Researcher: An arginine sits on a loop of the target, beside a helical patch rich in alanine. The target is a Leucobacter protein containing a replicative helicase inhibitor G39P N-terminal domain, and the binder is a 63-residue minibinder.

Target: MKKSEVAKLLAIVSAFDHRRVAAEHVEAWAAVIGHLPFGDAEEAVRRHLQTSHEWLMPVHVVEGVAALRRERAWEPPVLTPEERQLCAAAGVPAEEFVERRDEPGWVDHLRGKWLGIEQ

Starting binder: SPAEEAAIESILEIVELYPPSSPEEQRELVDILAEDDGLAEENPDFPERVRAAYDELLRRRAQ

The two are predicted to dock like this:
């Protein structure tokens, strides 16, 4: 992000905690958070201000962006063709399959219900 | 250009959001924001245009 965007984030923070913000603060924060996308950093700042009493430090923005990225990266695993076929045959939603496929014996139980169709 | 005018306005608005500070401190902030903008690489005159706009703003307020 640009230093003007770092300055914008610090202006938002200053509106809440009244910290003084000058060129040296923008430079120091840019050295730590300047590689982050502005949209992610803005969201991380907003979340911190909504959920914490702690004085906002650059590390909070770095950690907050990492958390946002983990949330967006989480997806249900893609089902294999065999898993899709099993879900369709057993009438099980893909979401339920992803949640339960690691339960001991649960997938084998589904296969047992389906075995009369294929081996 | 309209893109340059929008960027100048954005930088000046950001500088105005901070608590009261000396004109010297505000100029320093204007300088680092203007030099870091991608338009400064495309147009070498861009930082000078930002500084001139800031100095004009200060002149108008002193009146």
């Amino acid at each position: 992000m640009k230093k003007s965007e770092v300055a914008k984030l610090l202006a938002i923070v200053s509106a809440f905690d009244h910290r003084r913000v000058a060129a040296e603060h923008v430079e120091a924060w840019a050295a730590v958070i300047g590689h982050l996308p502005f949209g992610d950093a803005e969201e991380a700042v907003r979340r911190h201000l909504q959920t914490s009493h702690e004085w906002l430090m650059p590390v909070h923005v770095v950690e907050g962006v990492a958390a946002l990225r983990r949330e967006r990266a989480w997806e249900p695993p893609v089902l294999t063709p065999e898993e899709r076929q099993l879900c369709a045959a057993a009438g099980v939603p893909a979401e339920e399959f992803v949640e339960r496929r690691d339960e001991p014996g649960w997938v084998d139980h589904l296969r047992g219900k389906w075995l009369g169709i294929e081996q | 250009s309209p893109a340059e005018e929008a960027a100048i306005e954005s930088i000046l608005e950001i500088v105005e959001l901070y608590p009261p500070s000396s004109p010297e401190e505000q100029r320093e902030l204007v300088d680092i924001l203007a030099e870091d903008d991608g338009l400064a690489e495309e147009n070498p005159d861009f930082p000078e245009r930002v500084r001139a706009a800031y100095d004009e703003l200060l002149r108008r307020r002193a009146q």

Modeller: That is target Arg20, which forms a salt bridge with binder Glu25. Every structure and binding change here is a computed prediction, not an observation. Each step makes swaps in the baseline, the best binder so far.

Researcher: What about Leu29→Val + Leu33→Tyr + Asp36→Glu? Leu29 touches target Val26, Leu33 covers target Lys3, Ser4 and Ala7, and Asp36 hydrogen-bonds to the Lys3 backbone.

Modeller: Predicted affinity falls, and no reliable pose emerges. Tyrosine may crowd the patch, or the other swaps may spoil the reach; their effects cannot be separated.

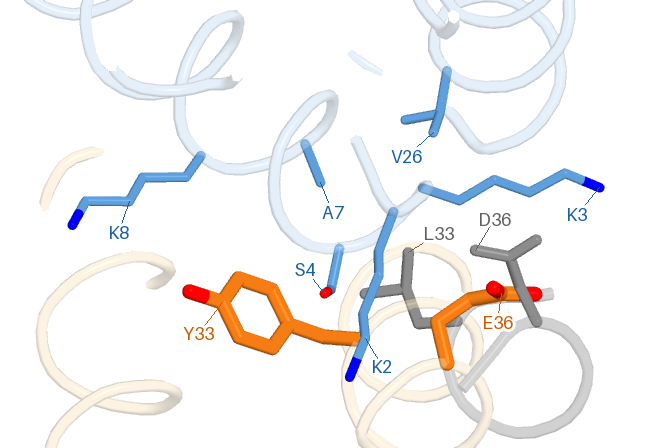
Leu33→Tyr + Asp36→Glu near target Lys3, Ser4 and Ala7, with old side chains gray, new ones orange and target residues blue. The close-ups each come from a single predicted structure, whose polar contacts are dashed; the description keeps to bonds found in a majority of the models.

Researcher: And Glu28→Val, where the second helix meets target Ala23?

Modeller: It is computed to be unfavorable, with an uncertain placement. Valine's branching close to the backbone may suit this helix poorly.

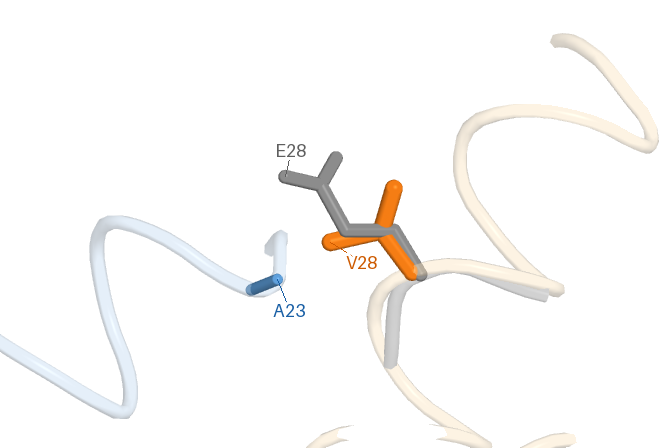
Glu28→Val by target Ala23, overlaid on the earlier pose.

Researcher: Loop residue Asp37 forms a salt bridge with target Lys2. What does Asp37→Glu do?

Modeller: Predicted affinity is about unchanged, so Asp37 stays. Glutamate keeps the bridge, probably because the flexible lysine can meet either acid.

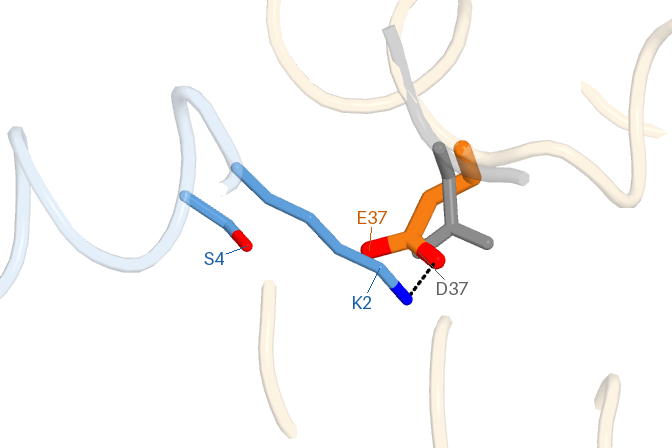
Asp37→Glu with target Lys2 and Ser4.

Researcher: Tyr18→Leu changes a loop residue that hydrogen-bonds to the backbone of target Ala7 and touches Ala7, Ala11 and Val21. How does it fare?

Modeller: Predicted affinity rises sharply, making this the baseline. Leu18 keeps Ala11 and Val21 but gives up Ala7, hydrogen bond included. Binder Leu29 gains target Ala22 and Ala23, while binder Leu17 slips from Ala11. The smaller, nonpolar side chain probably lets the binder settle better on this hydrophobic surface.

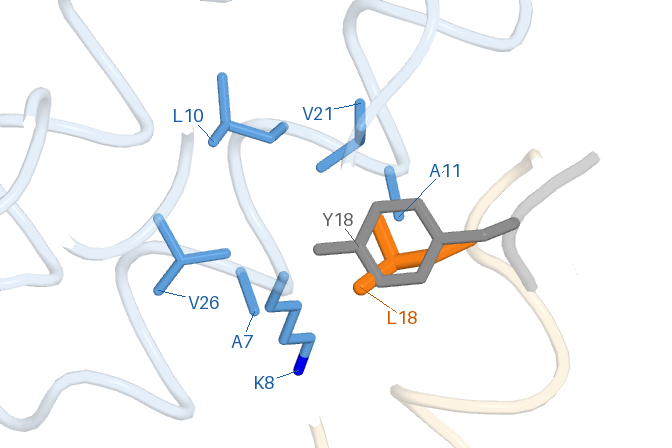
Tyr18→Leu among target Ala7, Ala11 and Val21.

Researcher: Next is Leu18→Thr + Pro20→Leu + Leu33→Ala. Both leucines lie on the target's alanine-rich helix, and Pro20 grazes target Arg20.

Modeller: This comes out behind in the prediction, and the pose shifts. Thr18 keeps its partners and Leu20 reaches target His18, but Ala33 retains only Ser4. Binder Leu17 gains Ala11 and a backbone hydrogen bond to target Ser14, while other contacts slip. Shrinking both leucines plausibly buries less nonpolar surface.

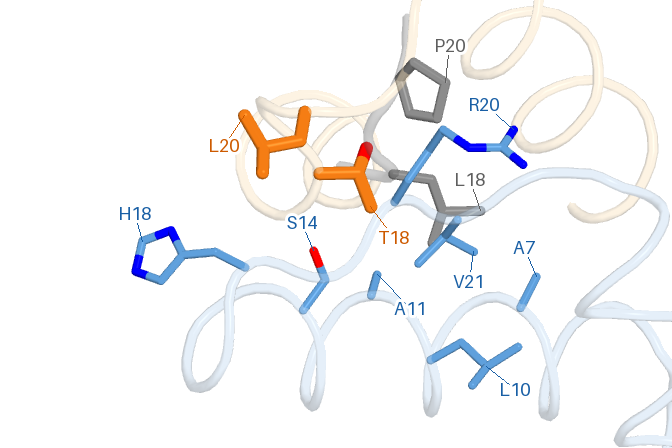
Leu18→Thr + Pro20→Leu near target Ala11, His18 and Val21.

Researcher: What about Ser21→Leu + Ile32→Leu + Asn43→Asp? Ser21 and Asn43 are loop residues without lasting target contacts; helical Ile32 touches target Ala23, Val26 and Glu27.

Modeller: The combination is computed to be favorable and becomes the baseline. Leu21 lies against target Arg20, Val21 and Ala22, Leu32 adds Lys3 to isoleucine's partners, and Asp43 stays clear. Binder Leu29 trades Ala22 for Val26. Extra packing may explain the gain, though no swap is isolated.

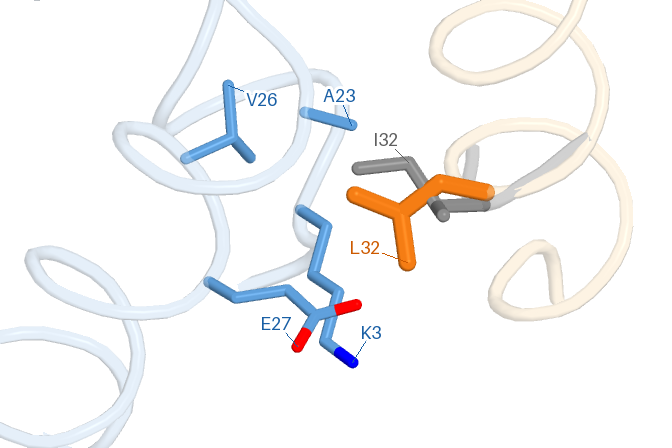
Ile32→Leu with target Lys3, Ala23, Val26 and Glu27.

Researcher: And Leu21→Trp + Leu33→Arg + Asp37→Tyr? These replace that loop contact, the cover over target Ala7 and the bridge to target Lys2.

Modeller: Predicted affinity falls steeply, without a dependable pose. Removing an acid and adding arginine near the target's lysines probably makes for a poor charge match.

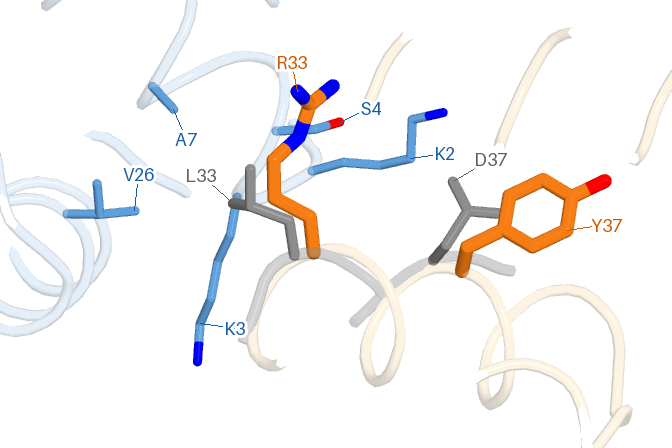
Leu33→Arg + Asp37→Tyr near target Lys2, Lys3 and Ala7, overlaid on the earlier pose.

Researcher: How about Leu18→Ile + Leu29→Phe + Leu33→Arg, at the leucines touching target Val21, Val26 and Ala7, respectively?

Modeller: They come out far behind in the prediction, and the placement is unresolved. Arg33 is again suspect, putting charge on a nonpolar spot, but the reshaped side chains at 18 and 29 could also fit badly.

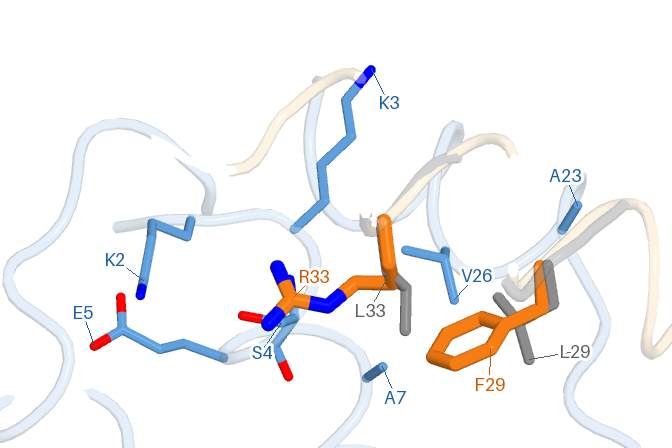
Leu29→Phe + Leu33→Arg near target Lys3, Ala7 and Val26, overlaid on the earlier pose.

Researcher: Then Leu17→Tyr + Leu21→Met + Asp36→Asn? Leu17 skims target Ala11, Leu21 rests on the Arg20 loop, and Asp36 bonds to the Lys3 backbone.

Modeller: That is computed to be strongly unfavorable. Tyr17 packs against target Ala11 and Ala15, but Met21 only brushes Val21, and Asn36 touches Lys3 without the hydrogen bond. Binder Leu29 also loses Ala23 and Val26, and Ile14 loses Ser4. These losses seem to outweigh the tyrosine's contacts.

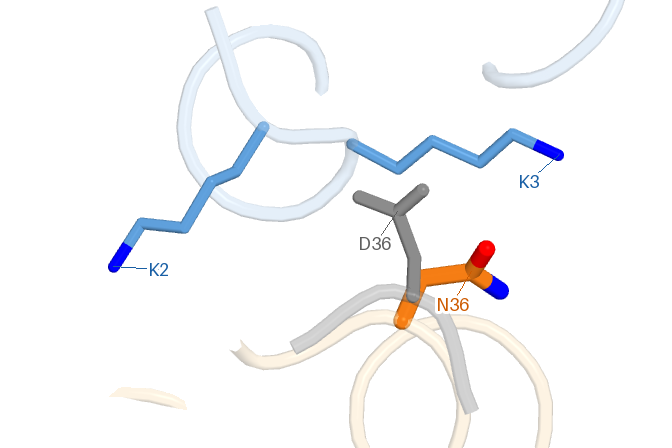
Asp36→Asn beside target Lys2 and Lys3.

Researcher: What of Glu28→Phe + Leu32→Ile + Asp36→Asn? Glu28 now skims target Ala23, Leu32 spans Lys3, Ala23, Val26 and Glu27, and Asp36 holds Lys3.

Modeller: Predicted affinity falls a long way, with no trustworthy pose. Undoing Leu32 and neutralizing Asp36 could both loosen the hold on Lys3, though phenylalanine may share the blame.

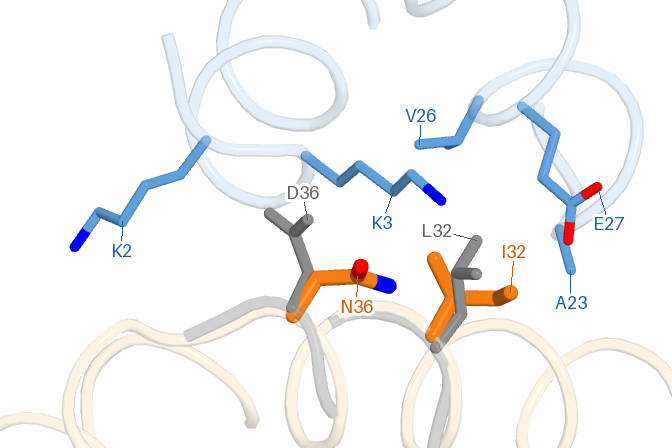
Leu32→Ile + Asp36→Asn near target Lys3 and Val26, overlaid on the earlier pose.

Researcher: Binder Pro19 rests on target Ser14. What happens with Pro19→Leu?

Modeller: It comes out behind in the prediction. Leu19 finds no stable partner, and binder Leu21 loses target Val21. Proline's rigidity may help shape this loop.

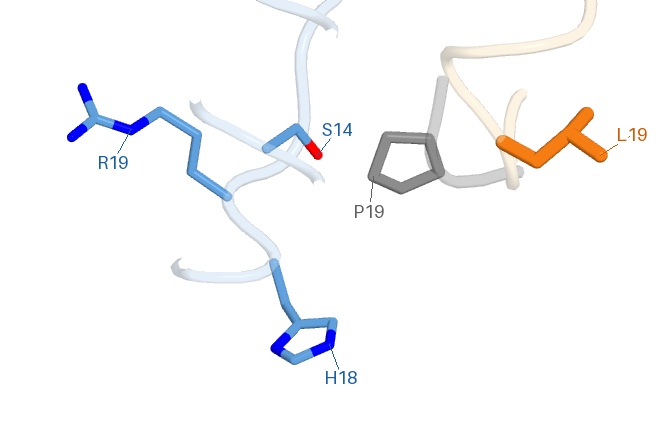
Pro19→Leu near target Ser14, His18 and Arg19.

Researcher: And Pro20→Asn, next door, where the proline now has no persistent target contact?

Modeller: Predicted affinity falls. Asn20 has none either, yet the binder adopts a different pose. Local contacts do not explain this; a looser loop might.

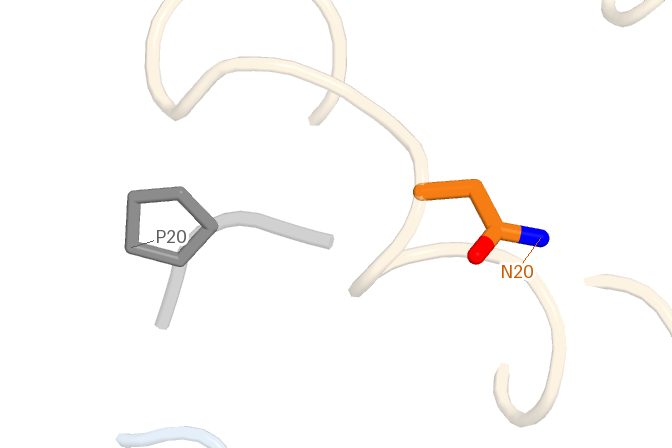
Pro20→Asn, with the old binder overlaid on the new pose.

Researcher: Ile14, in the first helix, sits against target Ser4, Ala7 and Lys8. What does Ile14→Arg do?

Modeller: It is computed to be highly unfavorable, and the pose moves. Arg14 hydrogen-bonds to the Ser4 backbone but loses Ala7 and brings positive charge close to Lys8. Repulsion and lost nonpolar packing probably cost more than the bond supplies.

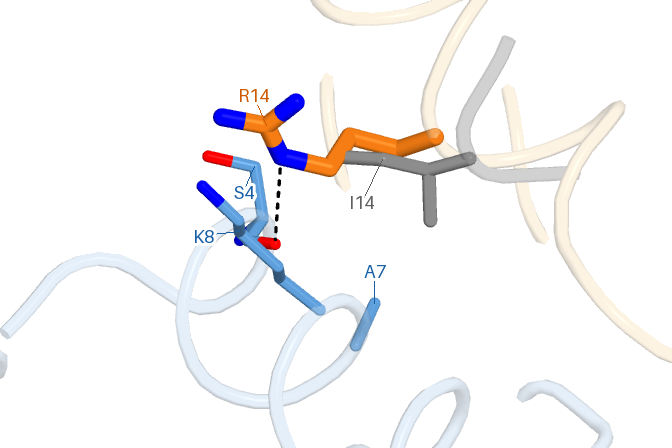
Ile14→Arg with target Ser4, Ala7 and Lys8.

Researcher: And Glu42→Ala, in the third helix, with no regular target contact?

Modeller: The prediction is essentially level, and Glu42 stays. Alanine also sits clear of the target, which likely explains the indifference.

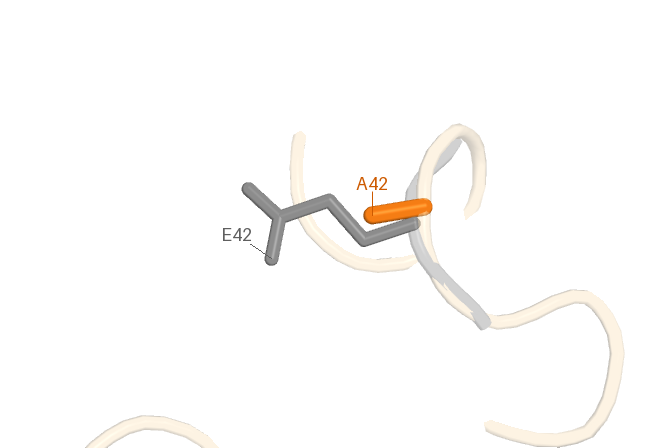
Glu42→Ala in the binder.

Researcher: What about Leu17→Phe + Pro19→Ser + Leu29→Asp? Leu17 grazes target Ala11, Pro19 meets Ser14, and Leu29 covers Ala23 and Val26.

Modeller: Predicted affinity falls heavily, and no convincing pose forms. Burying aspartate against nonpolar residues would be costly, although the new ring and lost proline could contribute.

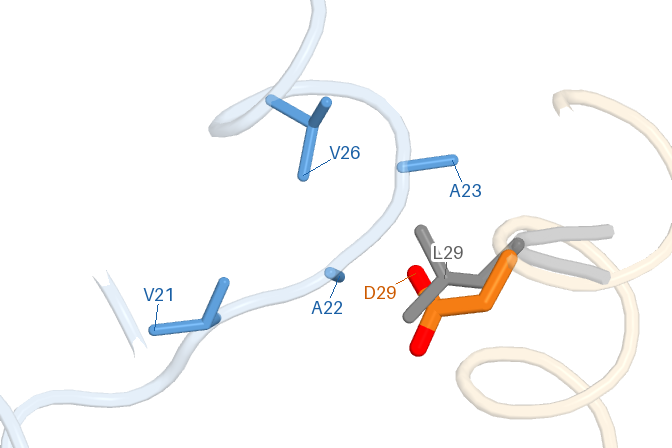
Leu29→Asp near target Ala23 and Val26, overlaid on the earlier pose.

Researcher: How does Pro20→Asn + Glu28→Arg + Tyr54→Trp fare? Glu28 brushes target Ala23, while Pro20 and fourth-helix Tyr54 have no steady partners on the target.

Modeller: It comes out ahead in the prediction and becomes the baseline, although Asn20 alone came out behind. Asn20 only grazes target Arg20, Arg28 skims Ala23, and Trp54 stays away. Binder Pro19 loses Ser14 and Leu21 loses Val21, so contacts do not explain the gain. Arg28 might complement target Glu27, or Trp54 might steady the fold, but both ideas are speculative.

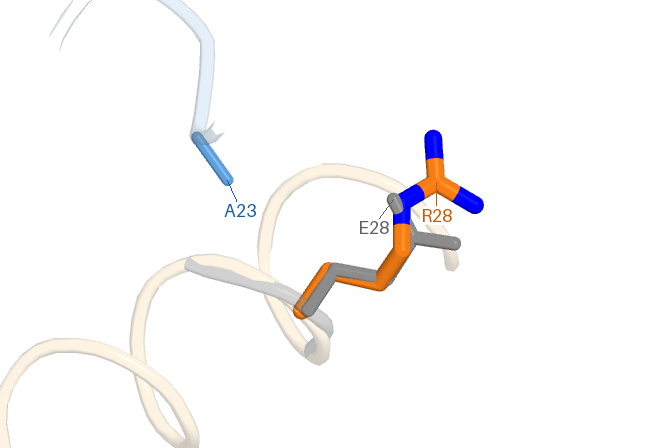
Glu28→Arg beside target Ala23.

Researcher: And Glu25→Met + Leu32→Phe + Leu33→Ser? Glu25 pairs with target Arg20, and the leucines cover the stretch from target Ala7 across to Val26.

Modeller: This is computed to be very unfavorable, leaving the pose in doubt. Methionine cannot form the salt bridge, serine offers little packing, and phenylalanine may be too bulky; any could matter.

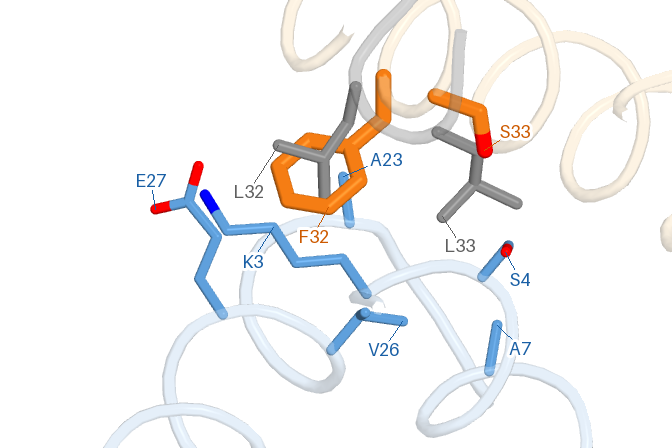
Leu32→Phe + Leu33→Ser near target Lys3, Ala7 and Val26.

Researcher: What about Ile14→Tyr + Asn20→Tyr + Asp37→Lys? Ile14 packs around target Ala7, Asn20 grazes Arg20, and Asp37 bridges to Lys2.

Modeller: The variant comes out far behind in the prediction, with no clear placement. Lys37 would turn attraction to Lys2 into repulsion, and Tyr14 may overfill its space.

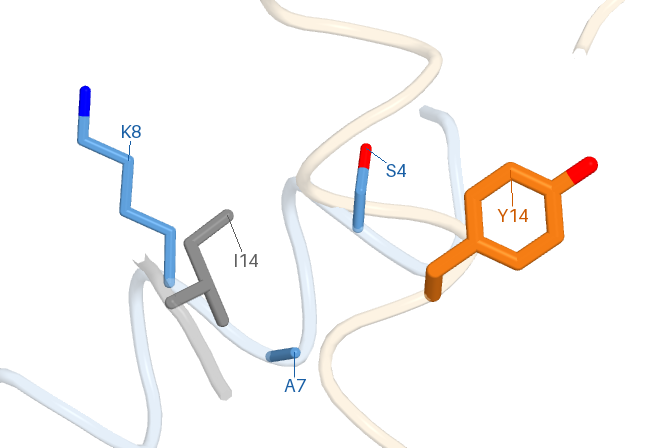
Ile14→Tyr near target Ser4, Ala7 and Lys8, overlaid on the earlier pose.

Researcher: And Leu17→Trp, where leucine only just reaches target Ala11?

Modeller: Predicted affinity falls sharply, and the pose cannot be pinned down. A lightly touching position need not have spare room. Ring bulk may be the problem, consistent with the earlier variants carrying Tyr17 or Phe17.

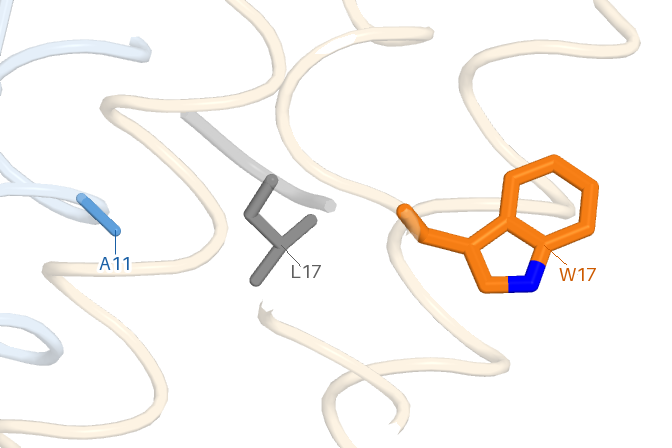
Leu17→Trp by target Ala11, overlaid on the earlier pose.

Researcher: Which design is best overall?

Modeller: The one carrying Tyr18→Leu + Pro20→Asn + Ser21→Leu + Glu28→Arg + Ile32→Leu + Asn43→Asp + Tyr54→Trp. It comes out far ahead of the start in the prediction, with a confidently modelled interface.

Final binder: SPAEEAAIESILEIVELLPNLSPEEQRRLVDLLAEDDGLAEEDPDFPERVRAAWDELLRRRAQ

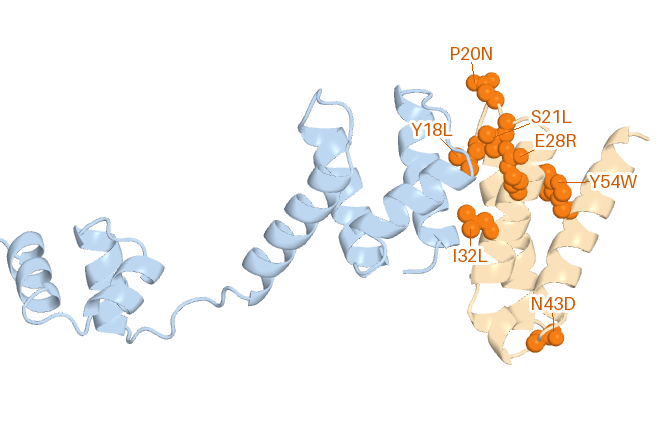
The final complex, target pale blue and binder pale orange, with side chains that differ from the start as orange spheres.

Researcher: What does this target want from a binder?

Modeller: The predictions favor medium-sized aliphatic side chains over its nonpolar patch: binder Ile14 on target Ala7, Leu18 on Ala11 and Val21, Leu21 on Ala22, Leu29 and Leu32 on Ala23 and Val26, and Leu33 on Lys3, Ser4 and Ala7. Leu18 has the clearest individual support.

Around that patch, they favor acids: binder Glu25 against target Arg20, Asp36 at the Lys3 backbone, and aspartate or glutamate at 37 against Lys2. They disfavor arginine at 14, tryptophan at 17, and a hydrogen bond bought at the expense of fit. With less certainty, because those swaps come in groups, they also argue against positive charge at 33 or 37 and against shrinking, charging or enlarging the central leucines.